Client: The target is thioredoxin-dependent peroxiredoxin.

Its sequence is: MTHLKEGDKAPDINAEDQNGNPIKLSDFKGKKVVLYFYPKDDTPGCTAEACNFRDNYQDLKDKGFELIGVSADTAAKHQKFATKYDLPFALIPDTEKEVIEAYGVWGLKKFMGREYDGIHRETFVIDEEGKIAKIYLKVKTKEATEQILADFS

The starting minibinder is: ESFFNAALDFLFIRLDAILEKKDQNDPRVRRGKRRFRRLQRRLPRKGYAVERKQERLGLEEPSEADYQALLVLLEAQIAVLDALAQ

The predicted pose of the binder on its target:
């Protein structure tokens, strides 16, 4: 689970989206950012989460939110995922896990007595000043947007 | 996160880690991927049904019977991954 707390300055991001466009956290000052981490492109849970965000993308934008997804998949895999499901938002191909580790979402996972390292499905809302306003440790994949908007009028 | 979502994350993450070390043109690898996909069609139908029942009944975890039924399918799919890892 992440070491970050609400009120912390969000770790800096200096990366690219799936199309090579630069993404810097400082470029989003004045807007809230939904930064969500997911384990793997094109798996059922990750697809449900991405499609929920897609279906509500304009509503999020109208309410002052930007949206960025992060996984360790390559840019090419992200491009395929975004094309397959018509995803209109940026996906960071964090292959070296720089952003993933800075946000503390990489760690030990367990399933049926089997241990493995992976990305914990956690979502951060970063406020207009670059501080963490909300952390979601238990994301409702089919209702991810609704979960966030319930906390932000 | 739900038991079913955790199961799917595990299976796909494990599959990817195994495949990173394999020749994608190897017939054994292709056969294992095909078997994985075949089992993957059945698992979501059962998992979603269990999840809907759990939510309808307000349970924090699946019932013992539903859990055991999911375990049978999950163990079969894990066995395919273990064979593919060899």
């Amino acid at each position: 689970m992440t070491h970050l707390k609400e009120g912390d300055k969000a770790p800096d991001i200096n990366a690219e989206d799936q199309n090579g466009n630069p993404i810097k956290l400082s470029d989003f000052k004045g807007k809230k950012v939904v930064l969500y981490f997911y384990p793997k492109d094109d798996t059922p849970g990750c697809t449900a989460e991405a499609c929920n965000f897609r279906d509500n993308y304009q509503d999020l934008k109208d309410k002052g939110f930007e949206l960025i997804g992060v996984s360790a998949d390559t840019a090419a895999k992200h491009q395929k995922f975004a094309t397959k499901y018509d995803l209109p938002f940026a996906l960071i191909p964090d292959t070296e896990k720089e952003v993933i580790e800075a946000y503390g979402v990489w760690g030990l996972k367990k399933f049926m007595g089997r241990e493995y390292d992976g990305i914990h499905r956690e979502t951060f809302v970063i406020d207009e000043e670059g501080k963490i306003a909300k952390i979601y440790l238990k994301v409702k994949t089919k209702e991810a947007t609704e979960q966030i908007l319930a906390d932000f009028s | 996160e739900s038991f079913f979502n955790a199961a799917l994350d595990f299976l796909f993450i494990r599959l990817d880690a195994i495949l990173e070390k394999k020749d994608q043109n190897d017939p054994r690898v292709r056969r294992g991927k095909r078997r994985f996909r075949r089992l993957q069609r059945r698992l979501p139908r059962k998992g979603y049904a269990v999840e809907r029942k759990q939510e309808r009944l307000g349970l924090e975890e699946p019932s013992e019977a539903d859990y055991q039924a999911l375990l049978v399918l999950l163990e079969a799919q894990i066995a395919v991954l273990d064979a593919l890892a060899q």

Consultant: Every structure and binding outcome here is predicted by a computer model, not measured.

Client: The first trial changes the binder's aspartate 16 to leucine and aspartate 82 to asparagine. What happens?

Consultant: The pair scores below the start, which remains the running best. Binder Asp16, in helix 1, forms salt bridges with target Lys40 and Lys77, while Asp82, in helix 3, pairs with target Arg114. The variant cannot be placed reliably on the target. Losing negative charge beside these basic residues may be the cause, but neither substitution is isolated.

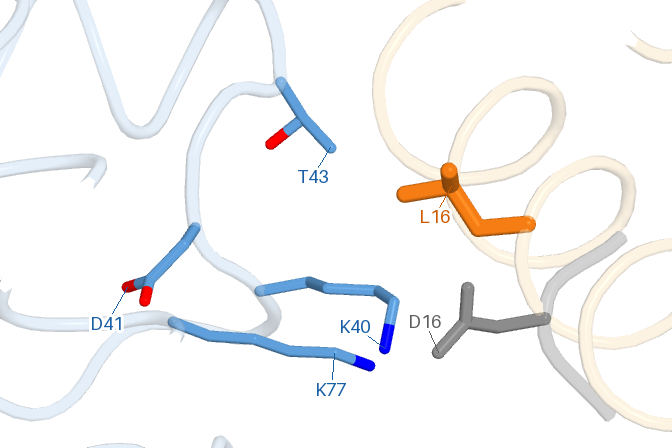
Aspartate 16 to leucine, with the old side chain gray, the new one orange, and target Lys40, Asp41, Thr43 and Lys77 blue. Dashes in these pictures mark polar contacts in a single prediction; the discussion ignores those that don't recur across predictions.

Client: What about alanine 7 to tryptophan?

Consultant: It underperforms in silico. The small helix 1 alanine rests against target Phe111, and with tryptophan the binding arrangement becomes uncertain. There is probably too little room for so large a ring.

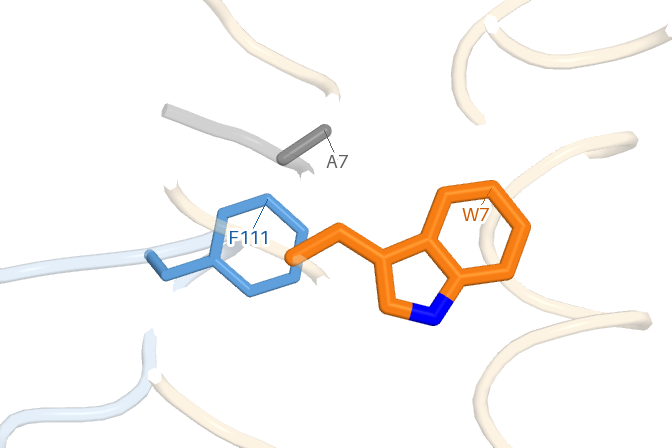
Alanine 7 to tryptophan, beside target Phe111.

Client: And next door, alanine 6 to valine?

Consultant: That comes out about level, so alanine stays. Both side chains touch target Phe111, which suggests this spot accepts a little more bulk without profiting from it.

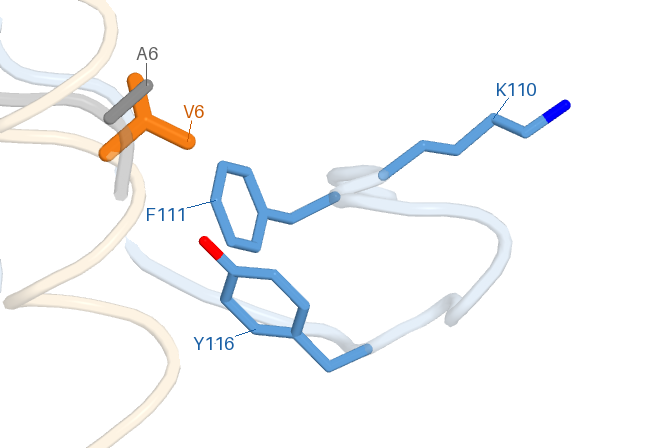
Alanine 6 to valine, with target Lys110, Phe111 and Tyr116.

Client: How does leucine 8 to serine fare?

Consultant: It comes out ahead in the prediction and becomes the running best. Serine keeps leucine's contact with target Pro44. Farther along helix 1, binder Asp9 gains a hydrogen bond to target Thr43, and binder Ile13 now meets target Lys40. The smaller side chain may let the helix settle more snugly.

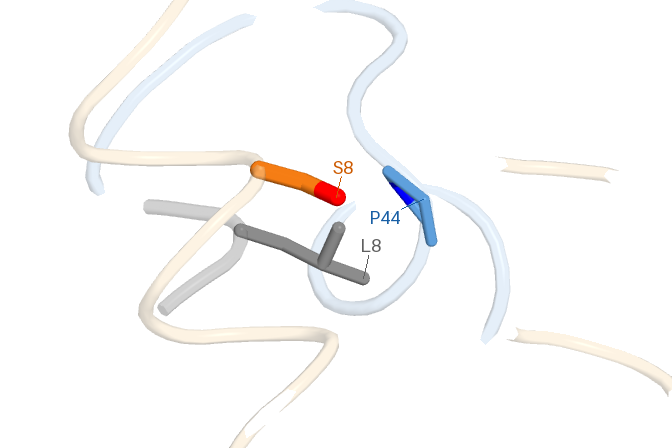
Leucine 8 to serine, next to target Pro44.

Client: With Ser8 in place, what does tyrosine 48 to asparagine do?

Consultant: The prediction hardly moves, and tyrosine is retained. This helix 2 position trades ring contact with target Pro44 for a hydrogen bond to target Lys142. Other contacts shift too: binder Asn5 hydrogen-bonds to target Thr141 and binder Phe12 reaches target Pro44, while binder Phe3 leaves target Met112. Gains and losses appear to cancel.

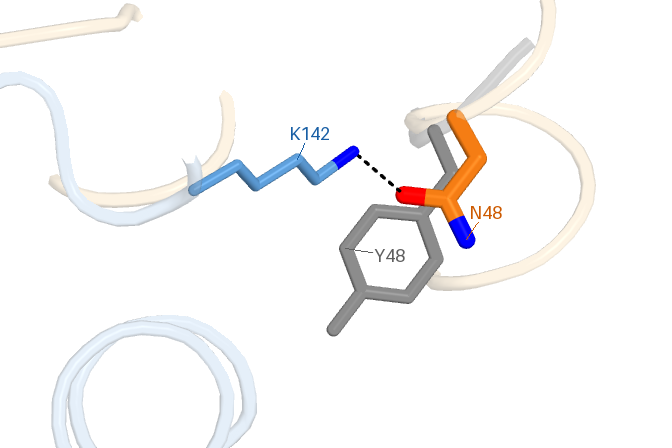
Tyrosine 48 to asparagine near target Lys142, with the old binder overlaid on the new pose.

Client: What comes of phenylalanine 10 to isoleucine?

Consultant: It scores far below the running best. The phenylalanine, in helix 1, lies against target Phe111, Arg114 and Tyr116, and without it no dependable complex emerges. Isoleucine is also hydrophobic, so the reach and flat face of the aromatic ring probably matter here.

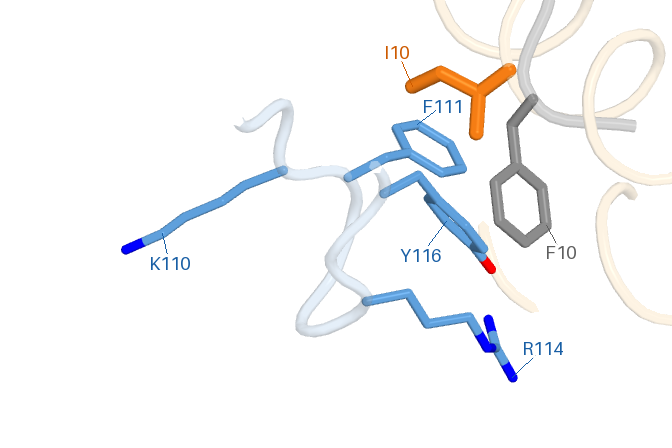
Phenylalanine 10 to isoleucine, among target Lys110, Phe111, Arg114 and Tyr116.

Client: Suppose glutamate 1 to histidine comes together with leucine 74 to arginine.

Consultant: That design is expected to be a much weaker binder. Binder Glu1, at the chain's tip, forms a salt bridge with target Arg121, and Leu74 in helix 3 covers target Phe111 and Met112. The variant's placement is unresolved. Removing the charge pair could hurt, as could pushing a charge into a nonpolar patch, and the trial cannot separate them.

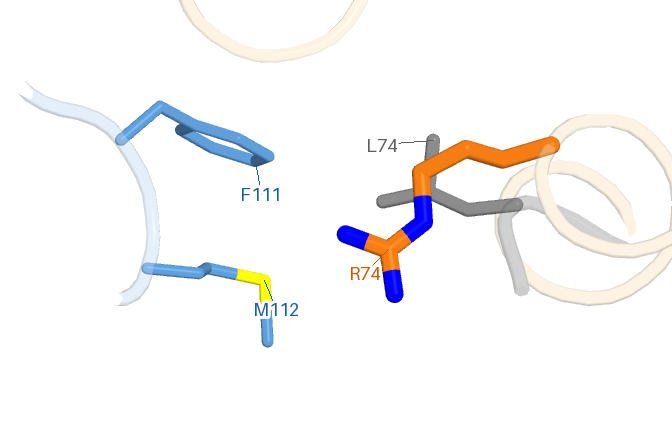
Leucine 74 to arginine, with target Phe111 and Met112.

Client: And aspartate 9 to tyrosine?

Consultant: It falls far behind in the prediction. From helix 1, aspartate touches target Pro39, hydrogen-bonds to Thr43 and forms a salt bridge with Arg121. With tyrosine, the model finds no convincing fit. A bulky, neutral ring presumably cannot replace a compact carboxylate in this polar site.

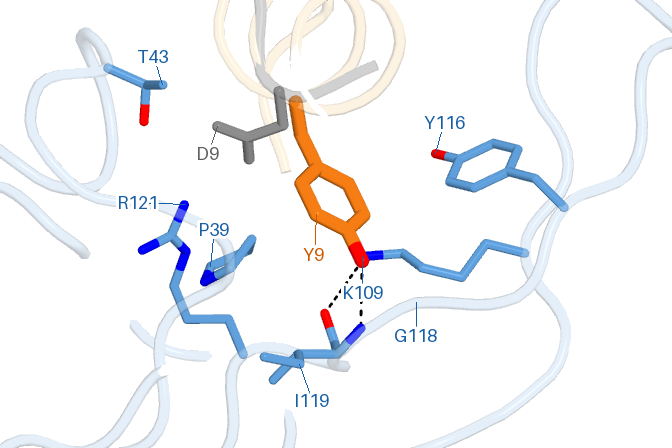
Aspartate 9 to tyrosine, with target residues including Pro39, Thr43 and Arg121.

Client: What about the binder's own proline 44 to tyrosine?

Consultant: This outperforms the running best in silico by a wide margin and is carried forward with Ser8. The proline, in helix 2, has no lasting contact with the target. Tyrosine lies against the target's Pro44 and hydrogen-bonds to the backbone of target Asp42, although binder Asp16 loses its salt bridge to target Lys77. Aromatic rings pair well with proline, and removing a proline from helix 2 may also steady the binder.

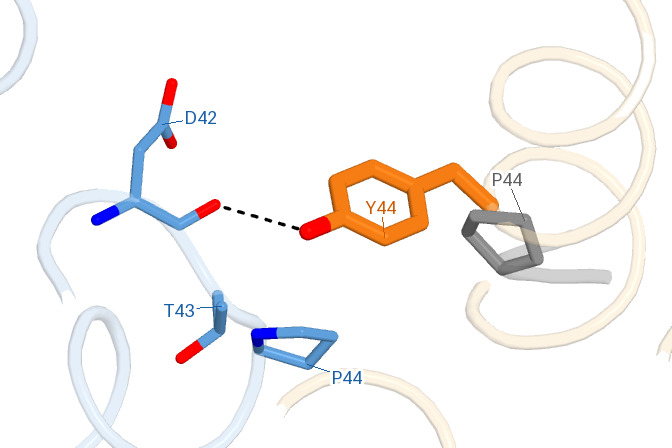
Binder proline 44 to tyrosine, facing target Asp42, Thr43 and Pro44.

Client: On that background, how does tyrosine 48 to valine do?

Consultant: It scores below the running best. Valine loses tyrosine's contact with target Pro44, and binder Tyr44 loses its hydrogen bond to target Asp42. The salt bridge from binder Asp16 to target Lys77 returns, apparently without compensating. Valine may simply be too short.

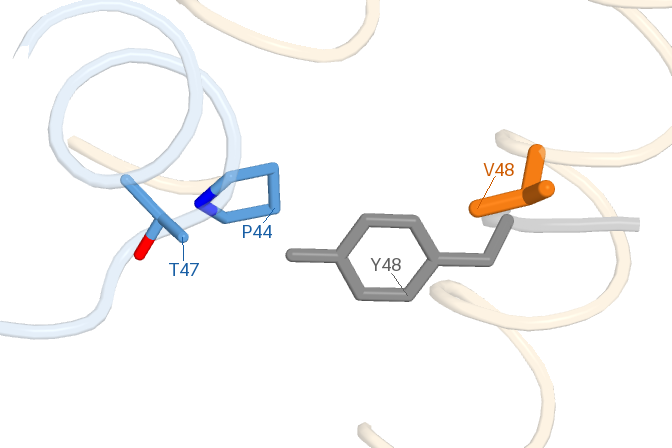
Tyrosine 48 to valine, with target Pro44 and Thr47.

Client: What does asparagine 5 to leucine give?

Consultant: A much weaker binder, according to the prediction. Both residues sit against target Pro44 and Gly45 from helix 1, but the hydrogen bond from binder Tyr44 to target Asp42 disappears. A polar amide may suit this stretch of target backbone better, though the contacts do not explain so large a drop.

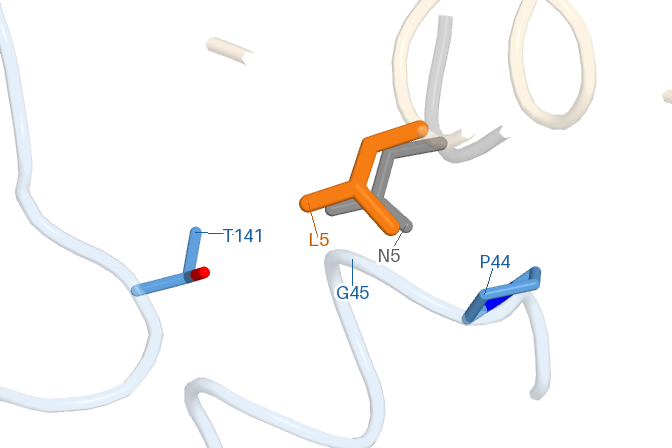
Asparagine 5 to leucine, near target Pro44, Gly45 and Thr141.

Client: And tyrosine 48 to isoleucine?

Consultant: It comes out behind in the prediction. As with valine, this position loses hold of target Pro44, and binder Tyr44 gives up its hydrogen bond. Hydrophobic character alone seems insufficient, since neither branched residue offers a replacement contact as asparagine does.

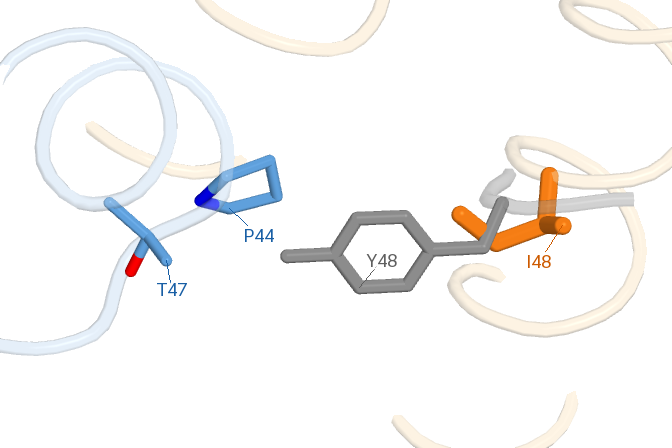
Tyrosine 48 to isoleucine, with target Pro44 and Thr47.

Client: How about aspartate 16 to tyrosine along with tyrosine 48 to methionine?

Consultant: Together they roughly tie with the running best, and neither is kept. Binder Tyr16 exchanges the salt bridge to target Lys40 for contact with Lys40, Asp42 and Thr43, including a hydrogen bond to the Asp42 backbone. Binder Met48 does not hold on to target Pro44. Among other shifts, binder Asp9 gains a salt bridge with target Lys109. The new contacts may offset a loss at position 48, but the individual effects are unknown.

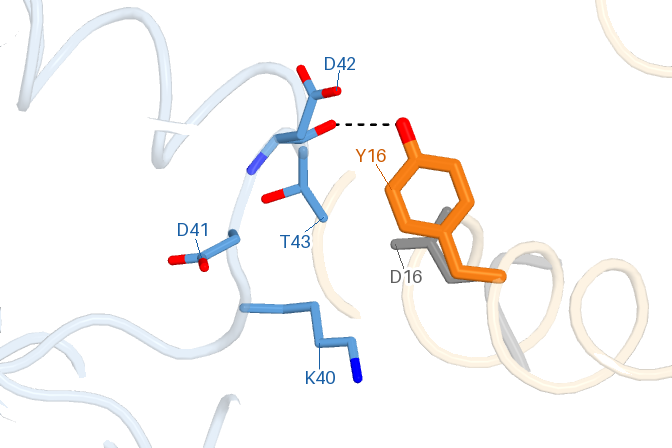
Aspartate 16 to tyrosine beside target Lys40, Asp41, Asp42 and Thr43, with the old binder overlaid on the new pose.

Client: What happens with alanine 6 to threonine?

Consultant: It scores about the same, so alanine stays again. Threonine touches target Phe111 just as alanine and valine do, suggesting that a modest side chain is enough, with or without a hydroxyl.

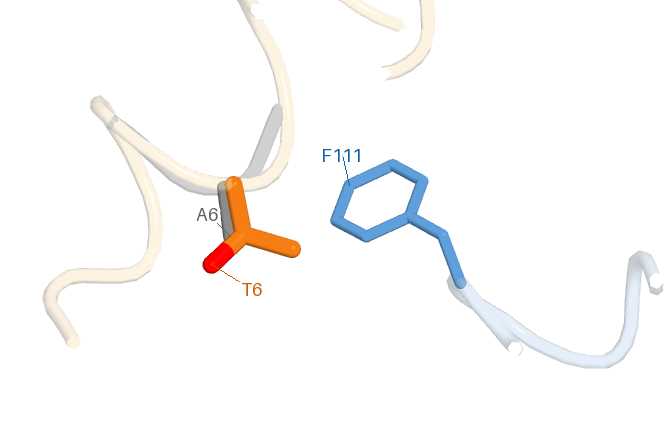
Alanine 6 to threonine, beside target Phe111.

Client: How does aspartate 9 to tyrosine fare now that the binder has Tyr44?

Consultant: It again underperforms heavily in silico. This time the ring has a defined place, against target Pro39, Lys40, Lys109, Tyr116 and Gly118, with a hydrogen bond to the Ile119 backbone. However, aspartate's links to target Thr43 and Arg121 are gone, and binder Arg14 comes close to the similarly charged target Arg114. Broader contact seems a poor exchange for well-matched polar partners.

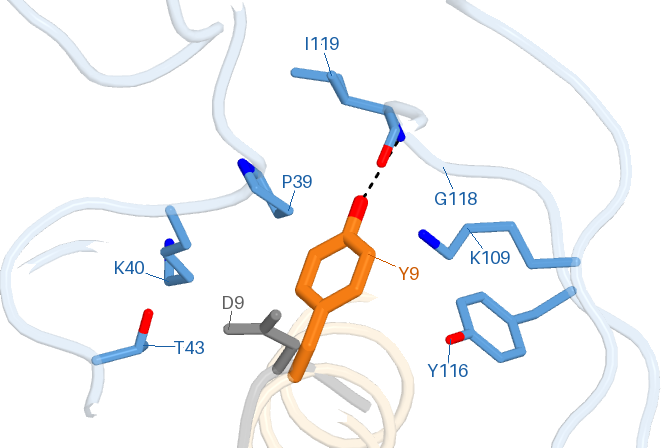
Aspartate 9 to tyrosine, with target residues including Pro39, Lys40, Tyr116 and Ile119.

Client: What about leucine 74 to valine?

Consultant: Valine scores above the running best and joins Ser8 and Tyr44. It keeps the contact with target Phe111 and gives up Met112, which binder Ile78 now touches. A smaller nonpolar residue may let helix 3 fit this patch more comfortably.

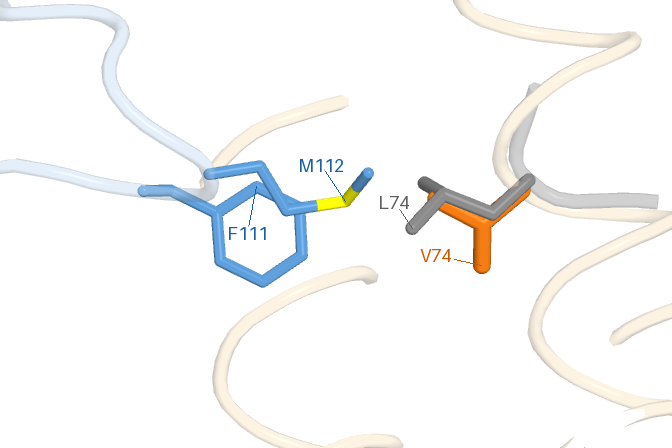
Leucine 74 to valine, with target Phe111 and Met112.

Client: And glutamate 55 to glutamine?

Consultant: The predicted result is essentially unchanged, and glutamate remains. Its salt bridge from helix 2 to target Lys142 vanishes, and glutamine finds no stable partner. That bridge seems to add little, perhaps because binder Glu51 also pairs with this lysine.

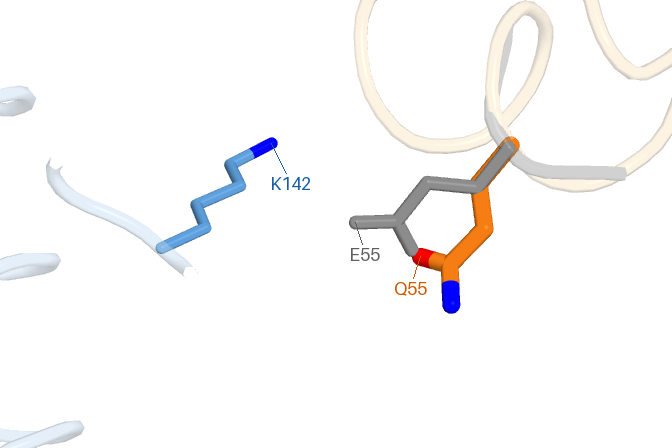
Glutamate 55 to glutamine, near target Lys142.

Client: What comes of phenylalanine 12 to alanine with alanine 17 to arginine?

Consultant: The pair comes out ahead in the prediction, and both helix 1 substitutions are kept. Binder Phe12 rests on target Lys40 and Thr43, which alanine only grazes. Binder Ala17 makes no consistent contact, whereas the long arginine hydrogen-bonds to the backbone of target Asp117. Added reach or reduced bulk could be responsible. Binder Tyr44 also loses its hydrogen bond to target Asp42, so that bond appears dispensable here.

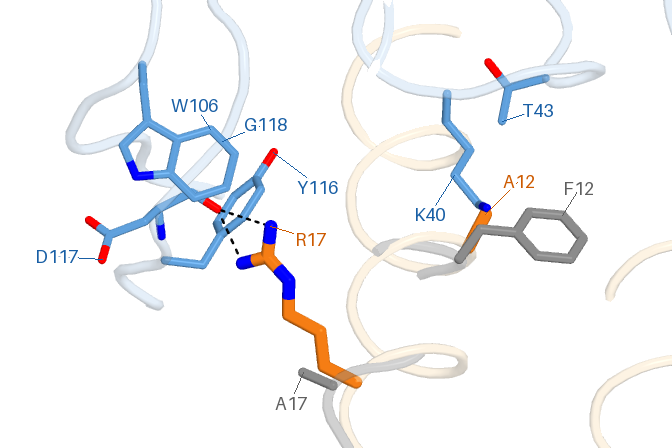
Phenylalanine 12 to alanine and alanine 17 to arginine, with target residues including Lys40, Thr43 and Asp117.

Client: Which design is best overall?

Consultant: The one combining leucine 8 to serine, phenylalanine 12 to alanine, alanine 17 to arginine, proline 44 to tyrosine and leucine 74 to valine. Its interface is modelled with confidence, and it is expected to be a much stronger binder than the start.

Its sequence is: ESFFNAASDFLAIRLDRILEKKDQNDPRVRRGKRRFRRLQRRLYRKGYAVERKQERLGLEEPSEADYQALLVLVEAQIAVLDALAQ

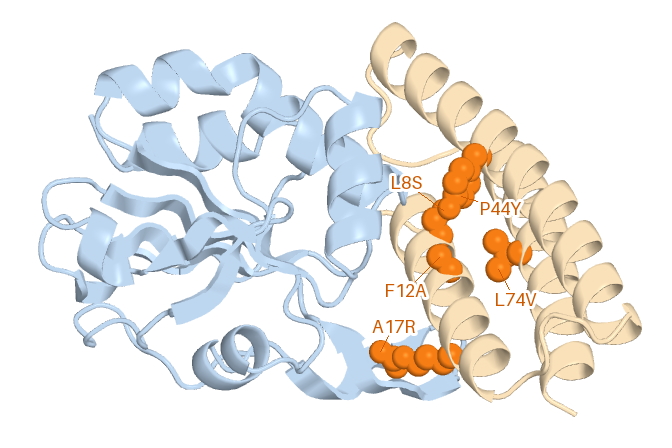
The whole final complex, with the target pale blue, the binder pale orange, and side chains that differ from the start as orange spheres.

Client: So what does this target want from a binder?

Consultant: The predictions favor nonpolar cover for target Phe111, Met112 and Tyr116. On the binder, that means an aromatic ring at position 10, a small residue at 7, a modest one at 6 and a compact hydrophobic one at 74, supported by Phe3, Ile13, Leu71 and Ile78. Around target Pro44 and Gly45, they favor tyrosines at binder positions 44 and 48, serine at 8 and asparagine at 5.

Among polar contacts, the clearest preference is for binder Asp9 facing target Thr43 and Arg121. Keeping binder Asp16 and Asp82 opposite the target's basic residues looks useful, as does combining binder Ala12 with Arg17, though both lessons rest on paired substitutions. The charge at binder position 55 looks optional.

The predictions argue against bulky rings at binder positions 7 and 9, leucine at 5, and short branched residues in place of the rings at 10 and 48. They also disfavor putting a charge at 74, against the target's nonpolar patch, while removing the binder's Glu1.